The binder, a nanobody, covers a largely helical surface of the hydrolase TatD from Pseudomonadota, where two helical stretches present a mix of aliphatic and polar side chains. All structures and effects described here are computed, and none has been measured.

Target sequence: MIVYDAHCHLEAVRQINSPRPLAVAAVNLQDIIKLDKYRQQNNLAKIGIGIHPWFIDPEVELINYQQQLIAIIETYQPDFIGECGLDYNKPHFEYQQLLCELHCKLAQHYQLPIIFHCVRAYNQLLQIIARYPTLKGMLHGFNSNSEMARQLTKKNISLGIGSLVTNPNTQIYKSVAKLPLEFILVESDSPFMPMTGQEYSTPDDCLTYATAIANQQQKTQQEITCRVNANWIKLFS

Starting binder sequence: QVQLVESGGGLVQPGRSLRLSCAASGYTKSFIYTAWYRQAPGKQRELVASILSEDLAMYADSVKGRFTISRDNGKNTVYLQMNSLKPEDTAVYYCNVPIKNYWGQGTQVTVSS

Numbering is sequential along each chain and follows no antibody scheme. At the start, the binder's CDR2 spans both helices, while its Tyr33, Tyr37 and Leu47 gather around target Gln67. Each step edits the reference, the best design up to that point.

In step 1, carrying Leu52Trp, the binder forms a far weaker predicted interaction than the reference. Leu52, in CDR2, lies between the helices against target Ile70, His109 and Tyr110. With tryptophan, no reliable binding position emerges, suggesting that the large, rigid ring fits this space poorly.

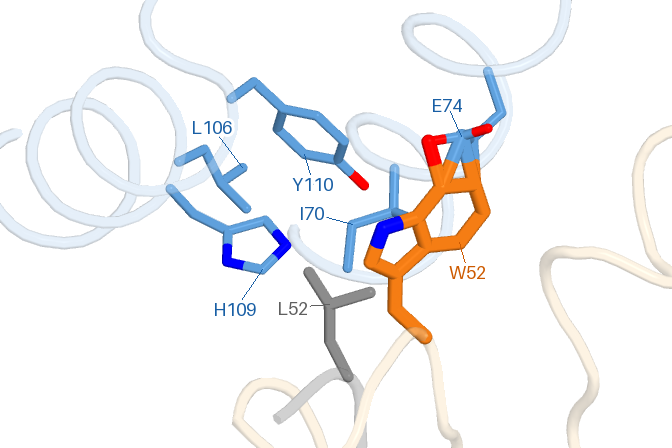
Leu52Trp near target Ile70, His109 and Tyr110, with the old side chain gray, the new one orange and target residues blue. The close-ups each come from a single predicted structure, whose polar contacts are dashed; a bond that most other predictions lack is treated as absent in the text.

In step 2, the predicted outcome of Ile99Val for target engagement is essentially no change. Ile99, in CDR3, rests on target Ile70 and Glu74. The shorter valine reaches only Glu74, so the Ile70 contact appears dispensable at this position.

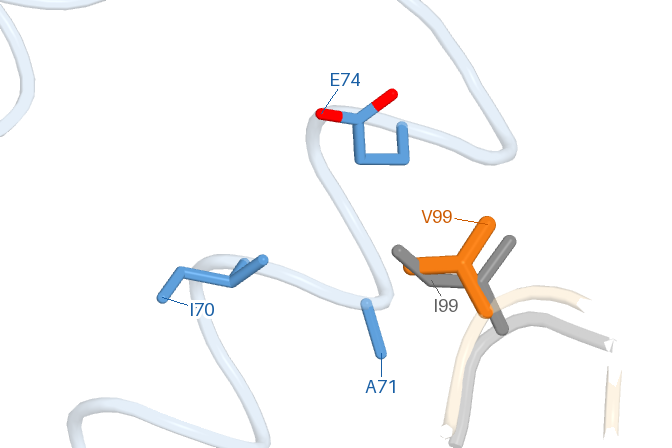
Ile99Val near target Ile70, Ala71 and Glu74.

When introduced in step 3, Ala35Leu has little effect on predicted binding. Ala35, in CDR1, makes no lasting target contact. Leucine grazes target Gln67, but binder Tyr37 loses its hydrogen bond to that residue, so any gain may be offset.

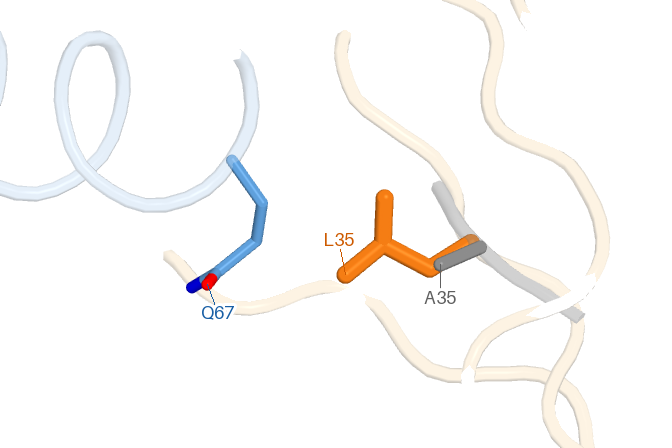
Ala35Leu near target Gln67.

With Ile32Leu in step 4, the modelled interaction roughly matches that of the reference. Neither isomer at this CDR1 position stays in contact with the target, consistent with the neutral result.

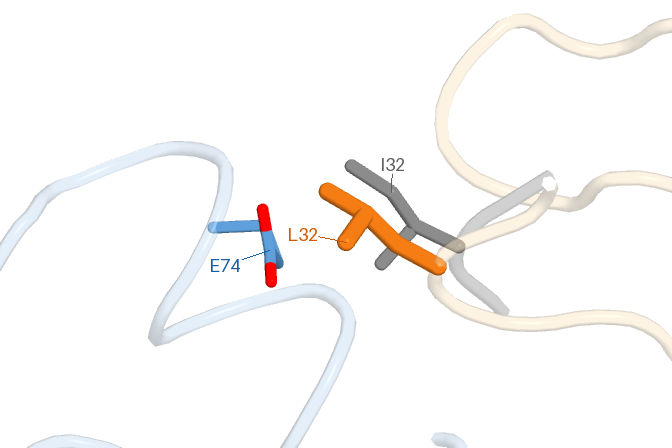
Ile32Leu near target Glu74.

In step 5, Asn96His brings a large loss in predicted engagement. Neither residue at this CDR3 position contacts the target consistently, yet the binder shifts on the surface. The bulkier imidazole may disturb the base of the loop, although the contacts do not establish a cause.

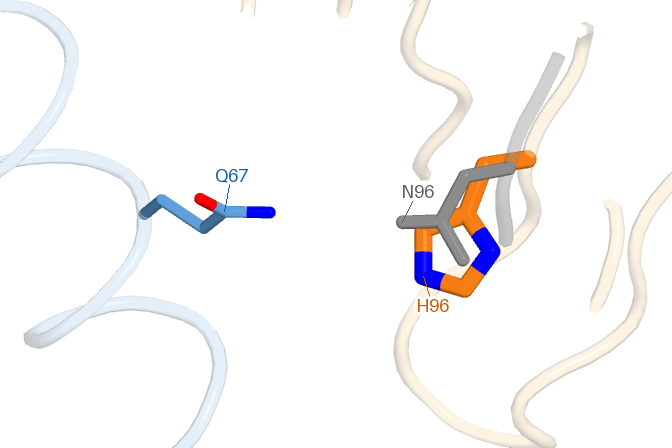
Asn96His near target Gln67.

In step 6, Pro98Leu leaves predicted binding about the same. Pro98, in CDR3, only brushes target Gln67, whereas leucine lies against both Gln67 and Ala71. Meanwhile, binder Tyr37 loses its hydrogen bond to Gln67 and binder Leu52 parts from target Tyr110, plausibly cancelling the benefit.

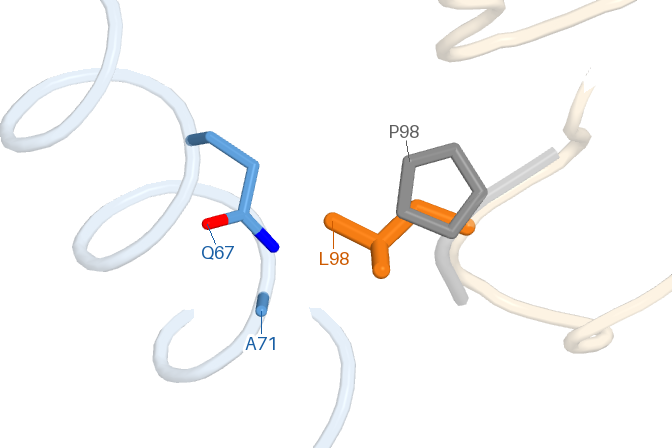
Pro98Leu near target Gln67 and Ala71.

Carrying Leu52Phe in step 7, the binder is predicted to interact far more weakly than the reference. Leucine's fit against target Ile70, His109 and Tyr110 gives way to an uncertain placement of the binder. Phenylalanine is also hydrophobic, so shape seems to matter here as well as nonpolar character.

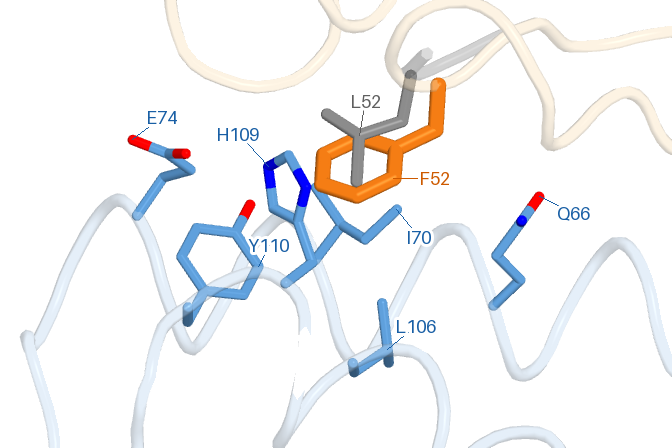
Leu52Phe near target Ile70, His109 and Tyr110.

In step 8, the outcome of Ile32Lys is an improvement in predicted engagement, and the variant becomes the reference. Like isoleucine, lysine at this CDR1 site makes no persistent target contact, so the contacts do not explain the gain. Longer-range attraction to the acidic target Glu74 is possible, but no salt bridge is seen.

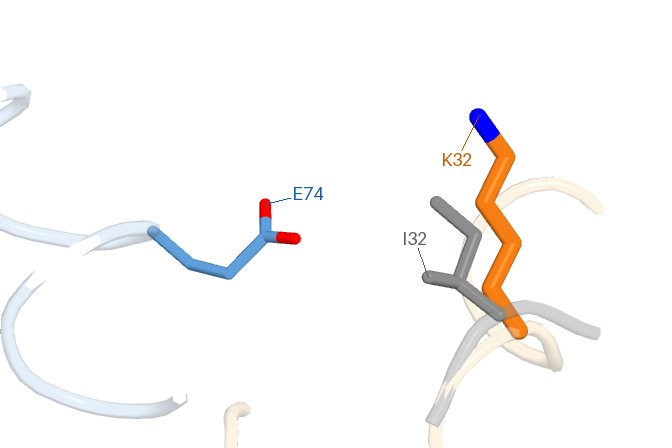
Ile32Lys near target Glu74.

Introduced in step 9, Met58Glu improves predicted binding and is carried forward with Lys32. Glutamate at this CDR2 position keeps methionine's contacts with target Leu62, Ile63 and Gln66, presumably through its methylene groups. Binder Asp55 also gains a backbone hydrogen bond with target Lys105, suggesting that the loop settles more favorably against the helices.

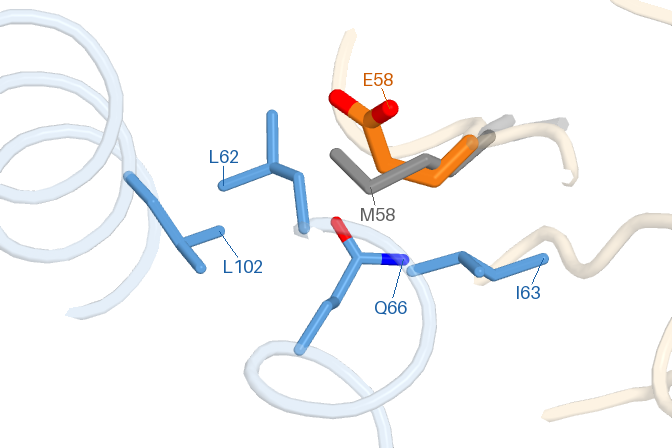
Met58Glu near target Leu62, Ile63, Gln66 and Leu102.

With Leu56Phe+Tyr59Met in step 10, the computed interaction is far weaker than that of the reference. In CDR2, Leu56 contacts target Lys105, Leu106 and His109, and phenylalanine adds Gln66 and Leu102. Methionine, like Tyr59, only skims target Ile63.

Elsewhere in the binder, Leu52 loses target Ile70, Glu58 loses target Gln66, and the hydrogen bond between Asp55 and target Lys105 disappears. The new ring may displace the loop, but the effects of the paired edits cannot be separated.

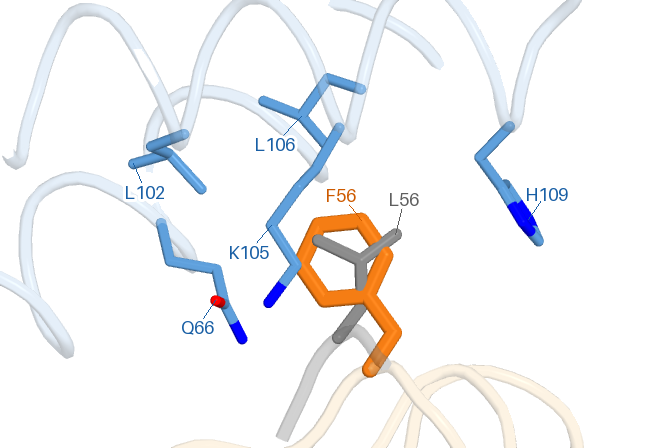
Leu56Phe near target Gln66, Leu102, Lys105, Leu106 and His109.

In step 11, the predicted result of Leu52Tyr is a large loss of engagement. Where leucine nestles against target Ile70, His109 and Tyr110, tyrosine yields no dependable complex. A hydroxyl group does not appear to make an aromatic ring any more suitable here.

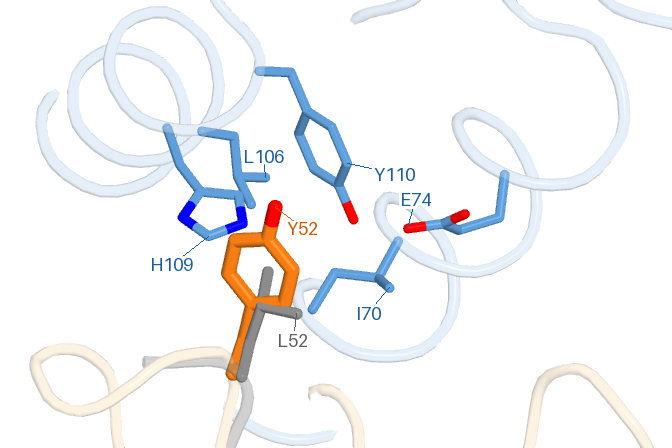
Leu52Tyr, laid onto the reference's pose, near target Ile70, His109 and Tyr110.

In step 12, Ser50Val severely impairs predicted binding. Ser50, in CDR2, forms a hydrogen bond with target Gln66, and with valine the binder finds no convincing position. Valine removes the hydroxyl and adds branched bulk, either of which could be responsible.

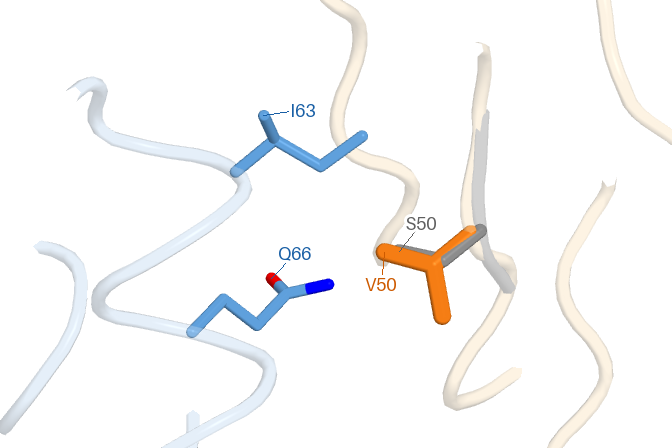
Ser50Val, laid onto the reference's pose, near target Ile63 and Gln66.

Carrying Leu52Lys in step 13, the binder has a far weaker modelled interaction than the reference. Its placement becomes uncertain once a long, charged side chain replaces the leucine beside target Ile70, His109 and Tyr110. Together with the aromatic edits, this suggests that the site needs a side chain that is both compact and nonpolar.

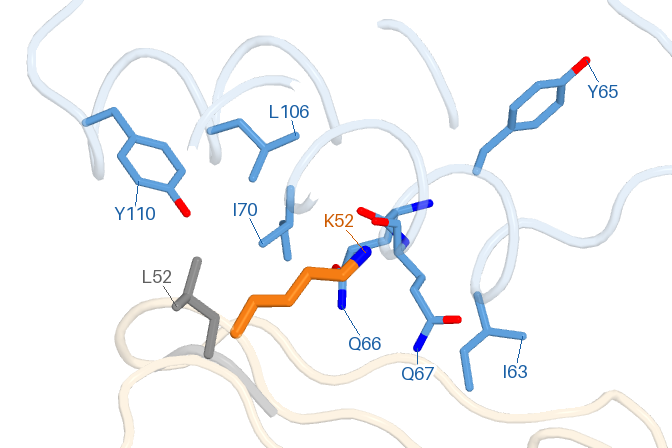
Leu52Lys, laid onto the reference's pose, near target Gln66, Ile70, Leu106 and Tyr110.

In step 14, the outcome of Ile99Thr is no appreciable change in predicted engagement. In the current reference, Ile99 contacts target Ile70, Ala71 and Glu74. Threonine keeps Ala71, gives up Ile70 and forms a hydrogen bond with Glu74, apparently an even trade of nonpolar for polar contact.

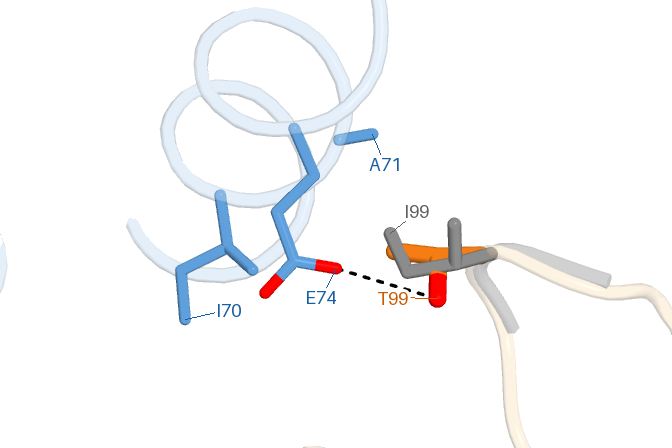
Ile99Thr near target Ile70, Ala71 and Glu74.

When introduced in step 15, Thr34Val+Ile99Leu improves predicted binding, and both edits enter the reference. Position 34, in CDR1, has no sustained target contact with either residue. Leu99 meets the same target residues as isoleucine, namely Ile70, Ala71 and Glu74, while binder Leu47 loses contact with target Gln67. These contacts do not account for the gain, and neither edit can be credited alone.

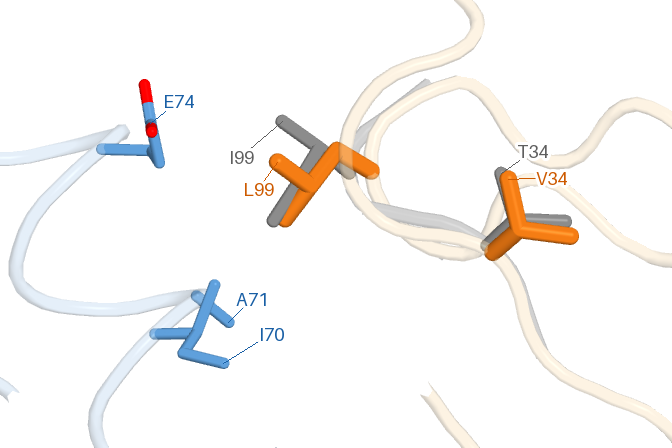
Ile99Leu and Thr34Val, shown with target Ile70, Ala71 and Glu74.

With Tyr59Phe in step 16, the predicted interaction is about equal to that of the reference. Both rings at this CDR2 position make only glancing contact with target Ile63, so the tyrosine hydroxyl seems to contribute little.

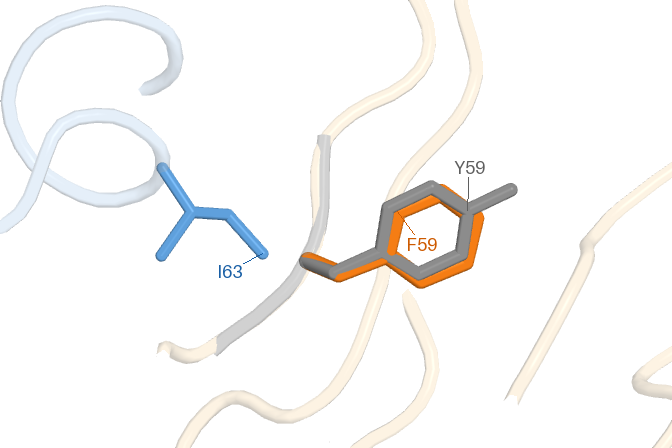
Tyr59Phe near target Ile63.

In step 17, Pro98Tyr produces a large loss in predicted engagement. Pro98 now rests on target Gln67, and tyrosine extends the contact to Ala71. Binder Leu47 regains contact with Gln67, but binder Tyr33 no longer lies against it. Since leucine reaches the same target residues without a penalty in step 6, the larger ring may be crowding the binder residues around Gln67.

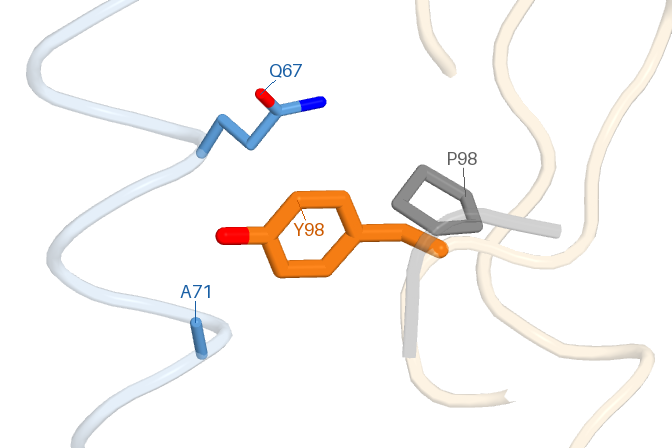
Pro98Tyr near target Gln67 and Ala71.

The best design overall is the reference from step 15, carrying Ile32Lys+Thr34Val+Met58Glu+Ile99Leu. It is predicted to bind far better than the starting design, and its interface is modelled with confidence.

Final binder sequence: QVQLVESGGGLVQPGRSLRLSCAASGYTKSFKYVAWYRQAPGKQRELVASILSEDLAEYADSVKGRFTISRDNGKNTVYLQMNSLKPEDTAVYYCNVPLKNYWGQGTQVTVSS

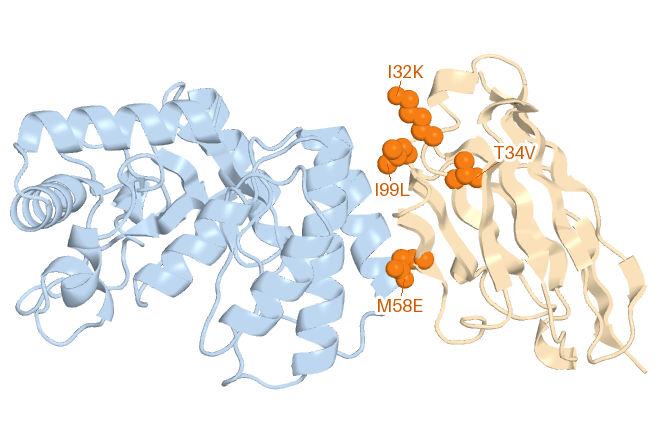
The whole final complex, with the target pale blue, the binder pale orange and side chains that differ from the start as orange spheres.

The predictions favor a binder that bridges both target helices with compact side chains in CDR2. They favor leucine at binder position 52, against target Ile70, His109 and Tyr110, and a small hydrogen-bonding serine at position 50, facing target Gln66. Glutamate is preferred to methionine at position 58, over target Leu62, Ile63 and Gln66. In the best model, binder Leu56 and Asp55 hold the region around target Lys105, and binder Tyr33 and Tyr37 form hydrogen bonds with target Gln67, although none of these four is edited alone.

Toward the edge, binder position 99 accepts aliphatic residues or threonine beside target Glu74, with leucine favored in combination with Val34. Lysine is favored at position 32 despite making no steady contact. The predictions argue against aromatic residues or lysine at 52, valine at 50, histidine at 96, tyrosine at 98, and the pairing of Phe56 with Met59. On this surface, they give no reward to added bulk that gains new contacts at the expense of existing ones.